Engineer: How does a small protein grip a site where the polar backbone of an exposed strand lies beside greasy helical side chains? The target is bacterial thioredoxin, and the design is a 63-residue minibinder.

Target: MATQTLTQQNFKQTIEDHDIVLVDFWASWCGPCRSFAPTFESSSDKHTDVVHGKVDTEAEAELAAGAGIRSIPTIMAFREGVLVFNQAGALPPAALEDLIGQVRALDMDEVRKQIAQAPSGS

Starting binder: DSYEVVMMRFRPAKDEEAARRVVAELRREFERRYGRDPRYVYEILVFRSGDLIFINLSVYRRQ

The predicted pose of the binder on its target:
């Protein structure tokens, strides 16, 4: 499955509608981003059950700012709508495979239990 | 320098006190598995995800 372009308009819905979403925040002027792109594309062809989204931070400045992006590339992973990975820097192929494996292995029942226990203010 | 990621761990925490304990546990796990080999280094990232705090451990091997 090819990578998908994510924008302000489809970002939230994509995260909510899919079990696992990886996001690559990039820009055309960013050399490491260009070097990482083939790795991300290959992963999207191998893991067709995982959404591989790309956010062009030049085109989507408000989205990138809202996500707290301070450097690129930044890789995020969402599982069942929950941000579970957030790291600046490109990933080598083996690390991207391990990331996907760790996201698949998360015990989301345990994560949701801790969300219910989180302080609600006051 | 050239680094290879060899292991990752993801942990949720309900608050900052729990997050500090998770960070300490992950640091101890790193020391147990890799601590005597100077080729290995690690990074721990802590971030908010809604009402939770998530902690990511990444372990790197220097080539």
């Amino acid at each position: 499955m090819a990578t998908q372009t994510l924008t302000q308009q489809n970002f939230k819905q994509t995260i909510e509608d899919h079990d696992i979403v990886l996001v690559d925040f990039w820009a055309s002027w960013c050399g490491p981003c260009r070097s990482f792109a083939p790795t991300f594309e290959s992963s999207s062809d191998k893991h067709t059950d995982v959404v591989h989204g790309k956010v062009d931070t030049e085109a989507e400045a408000e989205l990138a700012a809202g996500a707290g992006i301070r450097s690129i590339p930044t890789i995020m992973a969402f599982r069942e709508g929950v941000l579970v990975f957030n790291q600046a820097g490109a990933l080598p192929p083996a690390a991207l495979e391990d990331l996907i494996g760790q996201v698949r292995a998360l015990d989301m029942d345990e994560v949701r239990k801790q969300i219910a226990q989180a302080p609600s203010g006051s | 320098d050239s680094y290879e990621v060899v292991m990752m761990r993801f942990r949720p925490a309900k608050d900052e006190e729990a997050a500090r304990r998770v960070v300490a546990e992950l640091r101890r796990e790193f020391e147990r598995r890799y601590g005597r080999d100077p080729r290995y280094v690690y990074e721990i990232l802590v971030f908010r995800s809604g009402d939770l705090i998530f902690i990511n451990l990444s372990v790197y091997r220097r080539q």

Analyst: It has to replace the hydrogen bonds that water makes to the strand while covering the nonpolar surface. Every structure and binding effect discussed here is a computed prediction, with no laboratory measurement behind it.

Engineer: The starting binder is our incumbent. What does K14L do? That loop lysine only grazes the target's Gln114, Gln117, Ala118 and Pro119.

Analyst: Predicted binding is reduced. No reliable bound arrangement emerges, and the lysine's faint contacts do not explain why.

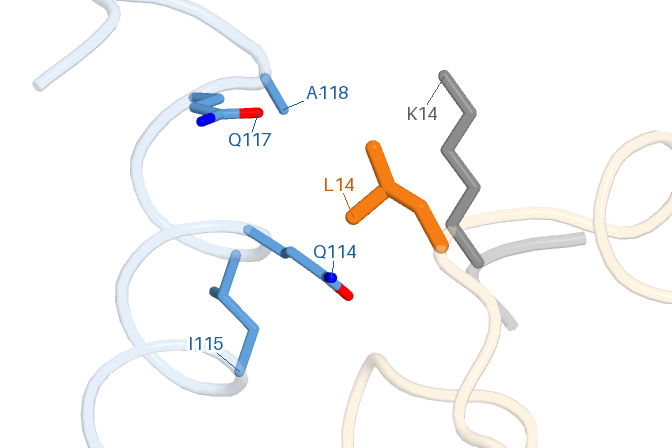
K14L near target Gln114, Ile115, Gln117 and Ala118, with the old side chain gray, the new one orange and target residues blue. Only one of the repeated predictions is pictured each time, with dashes for its possible hydrogen bonds; the description keeps to bonds found in a majority of the models.

Engineer: On the binder's third strand, Phe54 rests against target Val84 and Val111. What about F54Y?

Analyst: Computed binding goes down, and the binder's placement is uncertain. The added hydroxyl may find no polar partner between the valines.

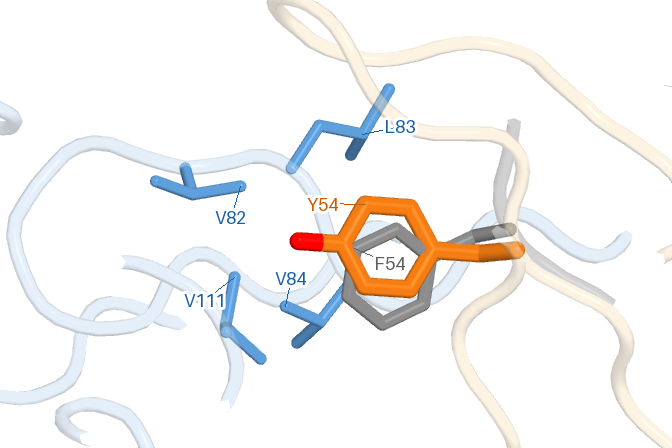
F54Y with target Val82, Leu83, Val84 and Val111.

Engineer: L45N replaces a second-strand leucine that leans on target Gln87. How does it fare?

Analyst: Predicted binding is greatly improved, making this the incumbent. Asn45 only brushes target Asn86 and Gln87, so new contacts do not account for the gain. A small amide may simply suit these polar neighbors better than leucine.

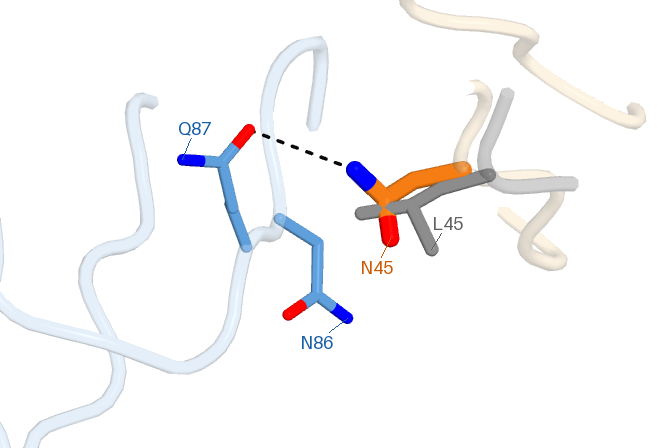
L45N beside target Asn86 and Gln87.

Engineer: In the binder's first strand, Phe10 contacts target Phe85, Leu99, Gln102 and Val103. What happens with F10L?

Analyst: It is predicted to be strongly deleterious. Leu10 touches target Val84 and Gln102, hydrogen-bonding to the latter through its own backbone, but loses Phe85, Leu99 and Val103. Third-strand contacts also shift, with binder Asn56 losing its bond to the target's Val84 backbone. Leucine probably cannot fill the space the ring occupies.

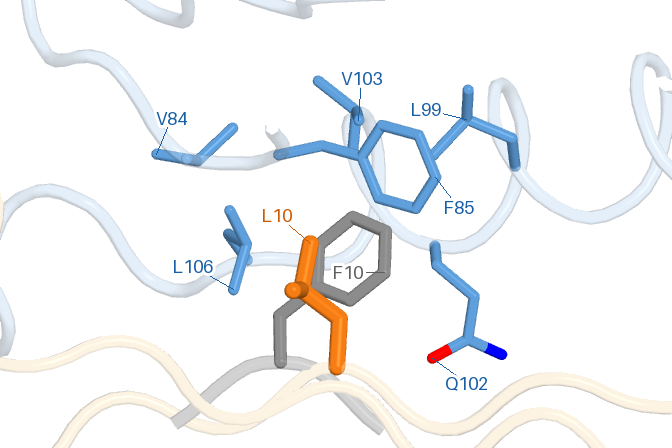
F10L among target Val84, Phe85, Leu99, Gln102, Val103 and Leu106.

Engineer: And D51K, where a loop aspartate skims target Ala118, Ser120 and Gly121?

Analyst: Computed binding goes up, and the substitution joins L45N in the incumbent. Lys51 settles against target Ala118, plausibly using the hydrocarbon part of its side chain.

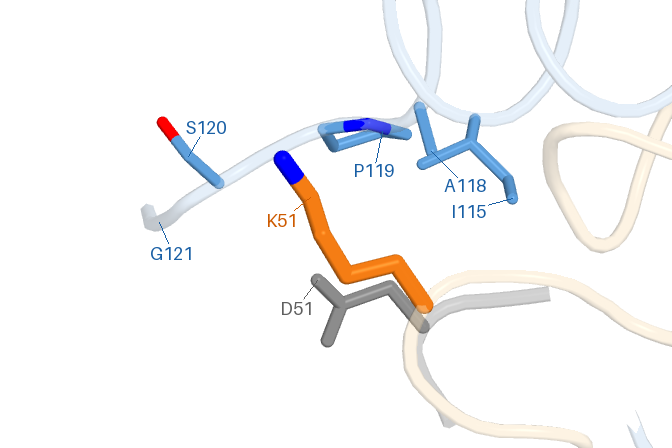
D51K with target Ile115, Ala118, Pro119, Ser120 and Gly121.

Engineer: Another binder loop residue, Asp15, lies against target Pro119. What does D15A give?

Analyst: A large reduction in predicted binding, with no dependable model of the complex. The aspartate may support the loop's shape as well as touching the proline, though that is conjecture.

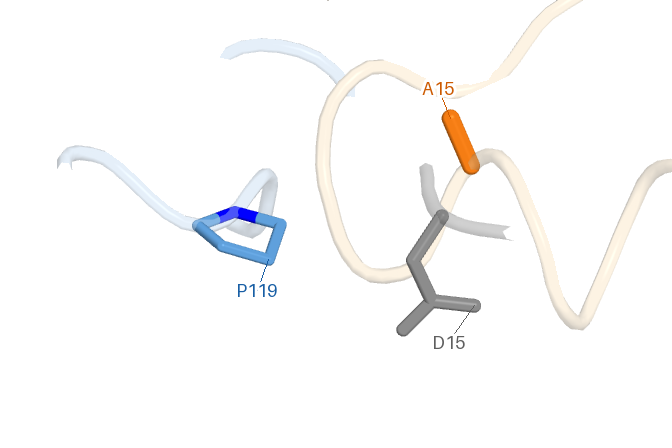
D15A near target Pro119, with the variant laid onto the earlier design's pose.

Engineer: F10Y adds a hydroxyl to the ring that meets target Phe85, Leu99, Gln102 and Val103. What is the result?

Analyst: Computed binding falls sharply. Tyr10 keeps the first three partners but loses Val103, and binder Pro12 parts from target Val111. The hydroxyl is probably costly to bury in this largely nonpolar pocket.

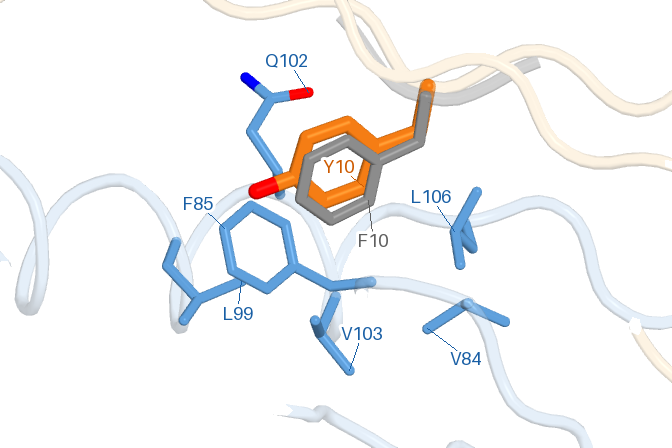
F10Y among target Val84, Phe85, Leu99, Gln102, Val103 and Leu106.

Engineer: Glu43, on the binder's second strand, scarcely reaches target Gln87. How does E43P turn out?

Analyst: It is predicted to be deleterious. Pro43 makes no persistent target contact, and binder Pro12 loses target Val111. Proline lacks a backbone amide hydrogen and may distort the strand.

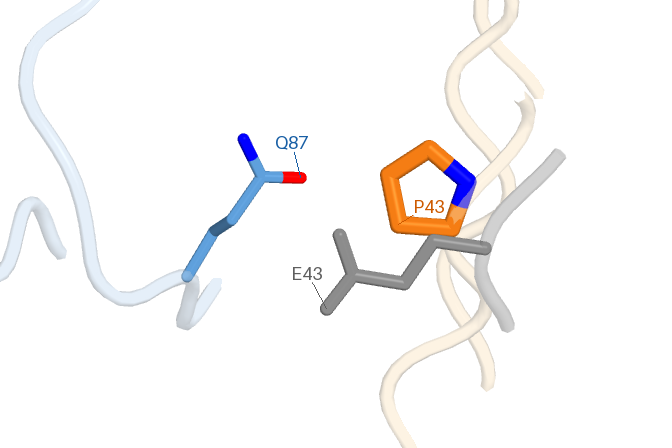
E43P beside target Gln87.

Engineer: What about K51G, at the loop lysine resting on target Ala118?

Analyst: Predicted binding is much reduced. Gly51 has no lasting contact with the target, binder Pro12 and Phe54 lose target Val111, and Pro12 also loses target Gln114. New hydrogen bonds from binder Met8 and Asn45 apparently do not compensate. Glycine likely both removes packing and loosens the loop.

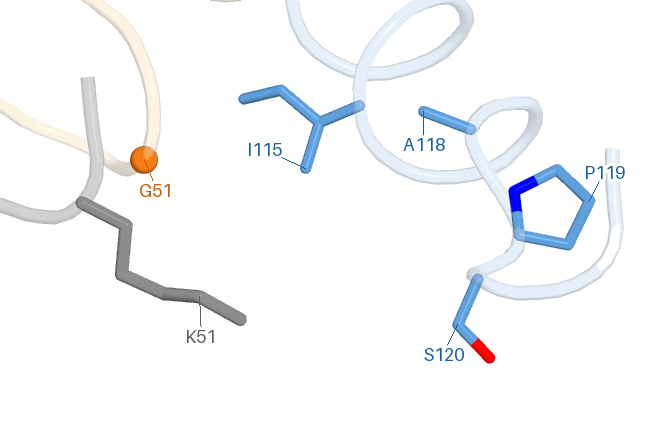
K51G with target Ile115, Ala118, Pro119 and Ser120.

Engineer: Val5, on the binder's first strand, touches Ala95 in a target helix. What does V5F do?

Analyst: Predicted binding is improved, so the incumbent now carries V5F, L45N and D51K. Phe5 spreads over target Ala94, Ala95 and Asp98. Binder Met8 gains a backbone hydrogen bond to target Gln102, although binder Pro12 loses target Val111. The small alanines probably leave room for a ring to cover more of the helix.

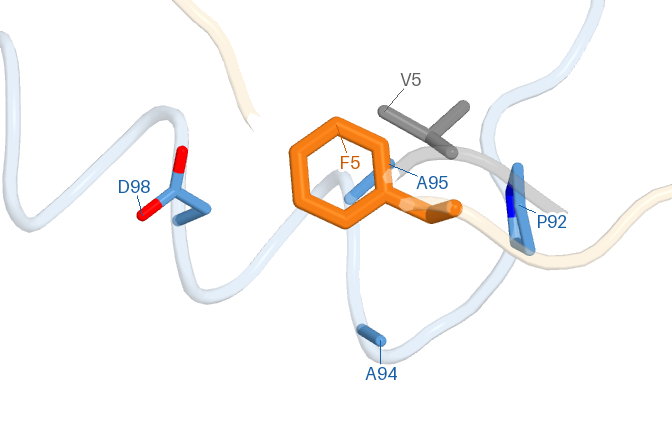
V5F with target Pro92, Ala94, Ala95 and Asp98.

Engineer: Phe47, on the binder's second strand, lies across the target strand at Leu83, Val84, Phe85 and Asn86. How does F47H compare?

Analyst: Computed binding goes down. His47 keeps those partners and hydrogen-bonds to the target's Leu83 backbone, while binder Asn45 gains a bond to target Gln87. These bonds may not repay the cost of burying a smaller, more polar ring.

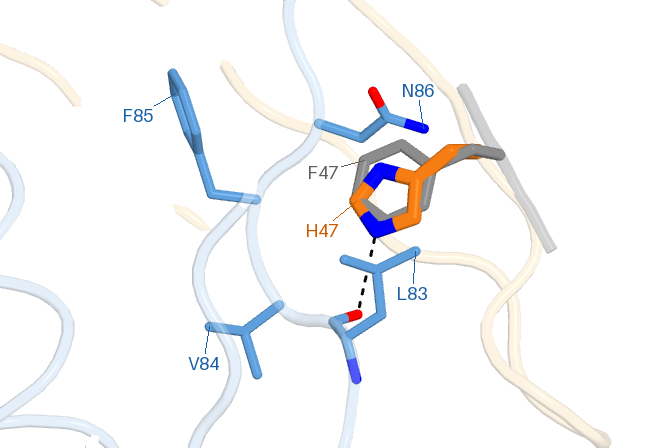
F47H against target Leu83, Val84, Phe85 and Asn86.

Engineer: And F47L, replacing the same ring over the same target strand?

Analyst: That substitution is predicted to be strongly deleterious. Leu47 touches the same residues, but contacts shift elsewhere. Despite some gains, binder Met8, Asp15 and Phe54 lose target Phe85, Pro119 and Val111, respectively. Since histidine costs less, a flat ring may matter here in addition to nonpolar character.

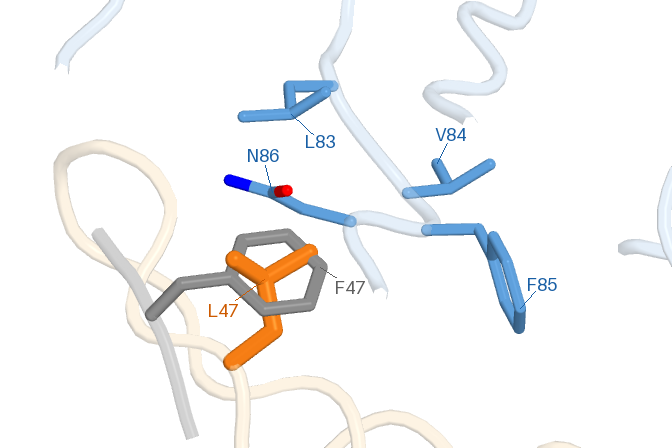
F47L against target Leu83, Val84, Phe85 and Asn86.

Engineer: The next trial applies F10Y to the incumbent carrying Phe5. Here binder Phe10 touches target Phe85, Leu99, Gln102, Val103 and Leu106. What follows?

Analyst: Predicted binding is again greatly reduced, this time with no trustworthy placement. The hydroxyl seems poorly tolerated in either background.

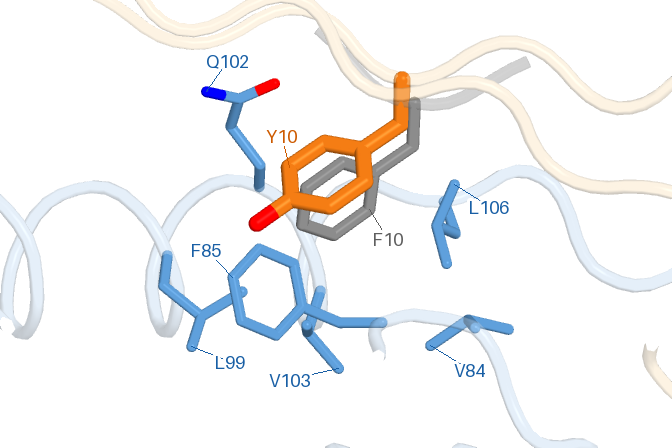
F10Y with target Val84, Phe85, Leu99, Gln102, Val103 and Leu106.

Engineer: Binder Lys51 now rests on target Ala118, hydrogen-bonds to the backbone of target Ile115, and bonds through its own backbone to target Ser122. What about K51V?

Analyst: It is predicted to be roughly neutral, and the incumbent keeps lysine. Val51 nestles against target Ile115 and Ala118 without those hydrogen bonds. Taken with aspartate and glycine, this suggests that nonpolar packing matters more here than positive charge.

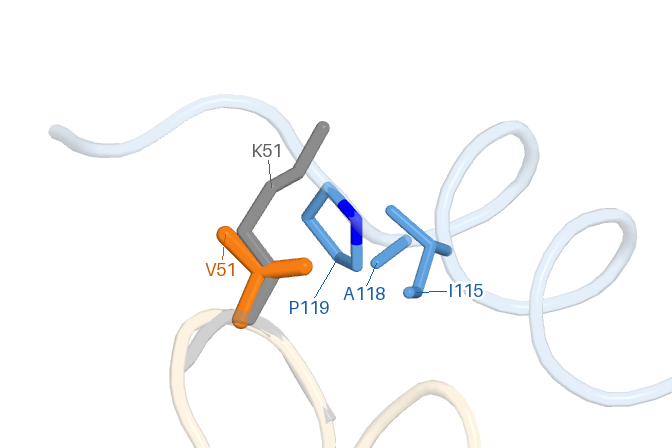
K51V near target Ile115, Ala118 and Pro119.

Engineer: What does F10K do to the position surrounded by target Phe85, Leu99, Gln102, Val103 and Leu106?

Analyst: Computed binding drops steeply. The binder docks differently, with Lys10 only glancing off target Leu83 and Asn86. Burying a charge in the original pocket is probably too costly.

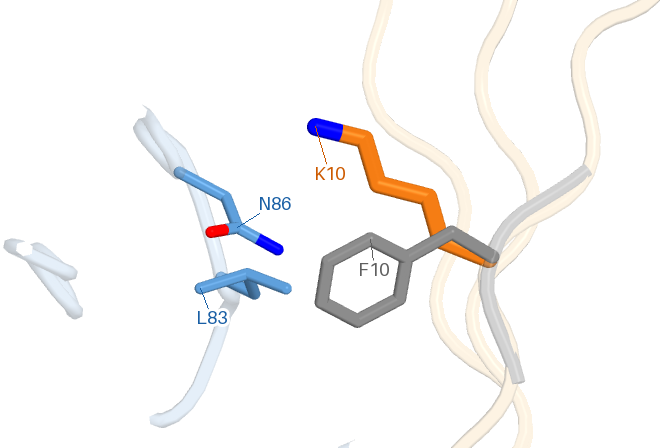
F10K near target Leu83 and Asn86, with the old binder laid onto the new pose.

Engineer: And F10W, exchanging the phenylalanine in that same pocket for tryptophan?

Analyst: The predicted loss of binding is large, and no convincing complex emerges. The larger ring may not fit, but there are no reliable contacts to confirm that.

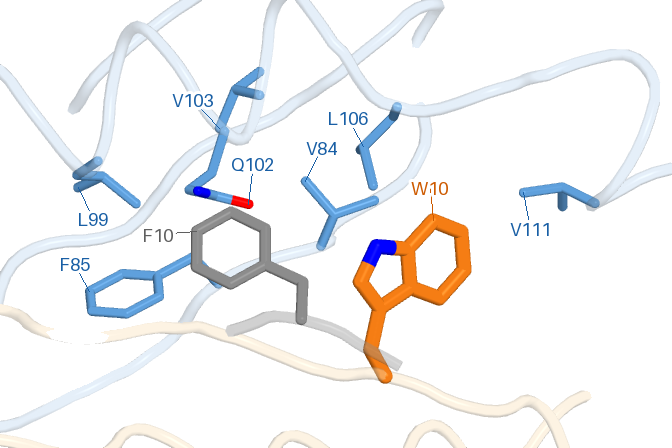
F10W among target Val84, Phe85, Leu99, Gln102, Val103, Leu106 and Val111.

Engineer: Which design ranks highest overall?

Analyst: The one with V5F, L45N and D51K. Its predicted binding is greatly improved over the start, and its interface is modelled with confidence.

Final binder: DSYEFVMMRFRPAKDEEAARRVVAELRREFERRYGRDPRYVYEINVFRSGKLIFINLSVYRRQ

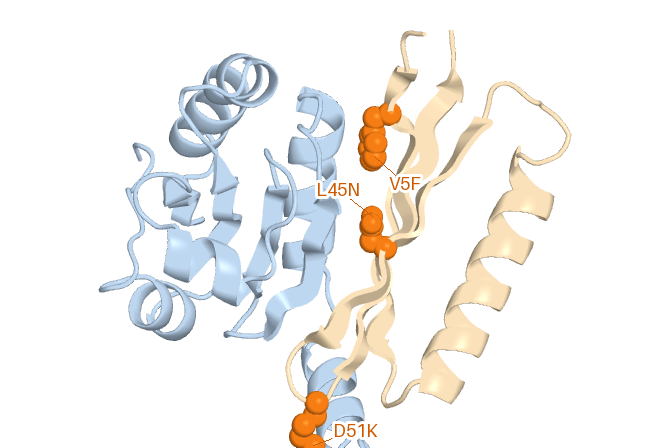
The whole final complex, with the target pale blue, the binder pale orange and side chains that differ from the start as orange spheres.

Engineer: So what does this target want from a binder?

Analyst: The predictions favor phenylalanine at binder position 10, between target Phe85 and the helix bearing Leu99 and Val103. They also favor it at 47 across the target strand, at 54 against target Val84 and Val111, and at 5 over target Ala94 and Ala95. Binder Ser49 and Asn56 hydrogen-bond to the target strand's backbone, though no trial tests them.

Around that core, the predictions favor asparagine over leucine at binder position 45, a side chain able to pack on target Ala118 at 51, such as lysine or valine, and keeping binder Lys14 and Asp15. They argue against resizing the binder's rings at 10 and 47, adding polarity at 10, 47 or 54, and placing proline at 43 or glycine at 51.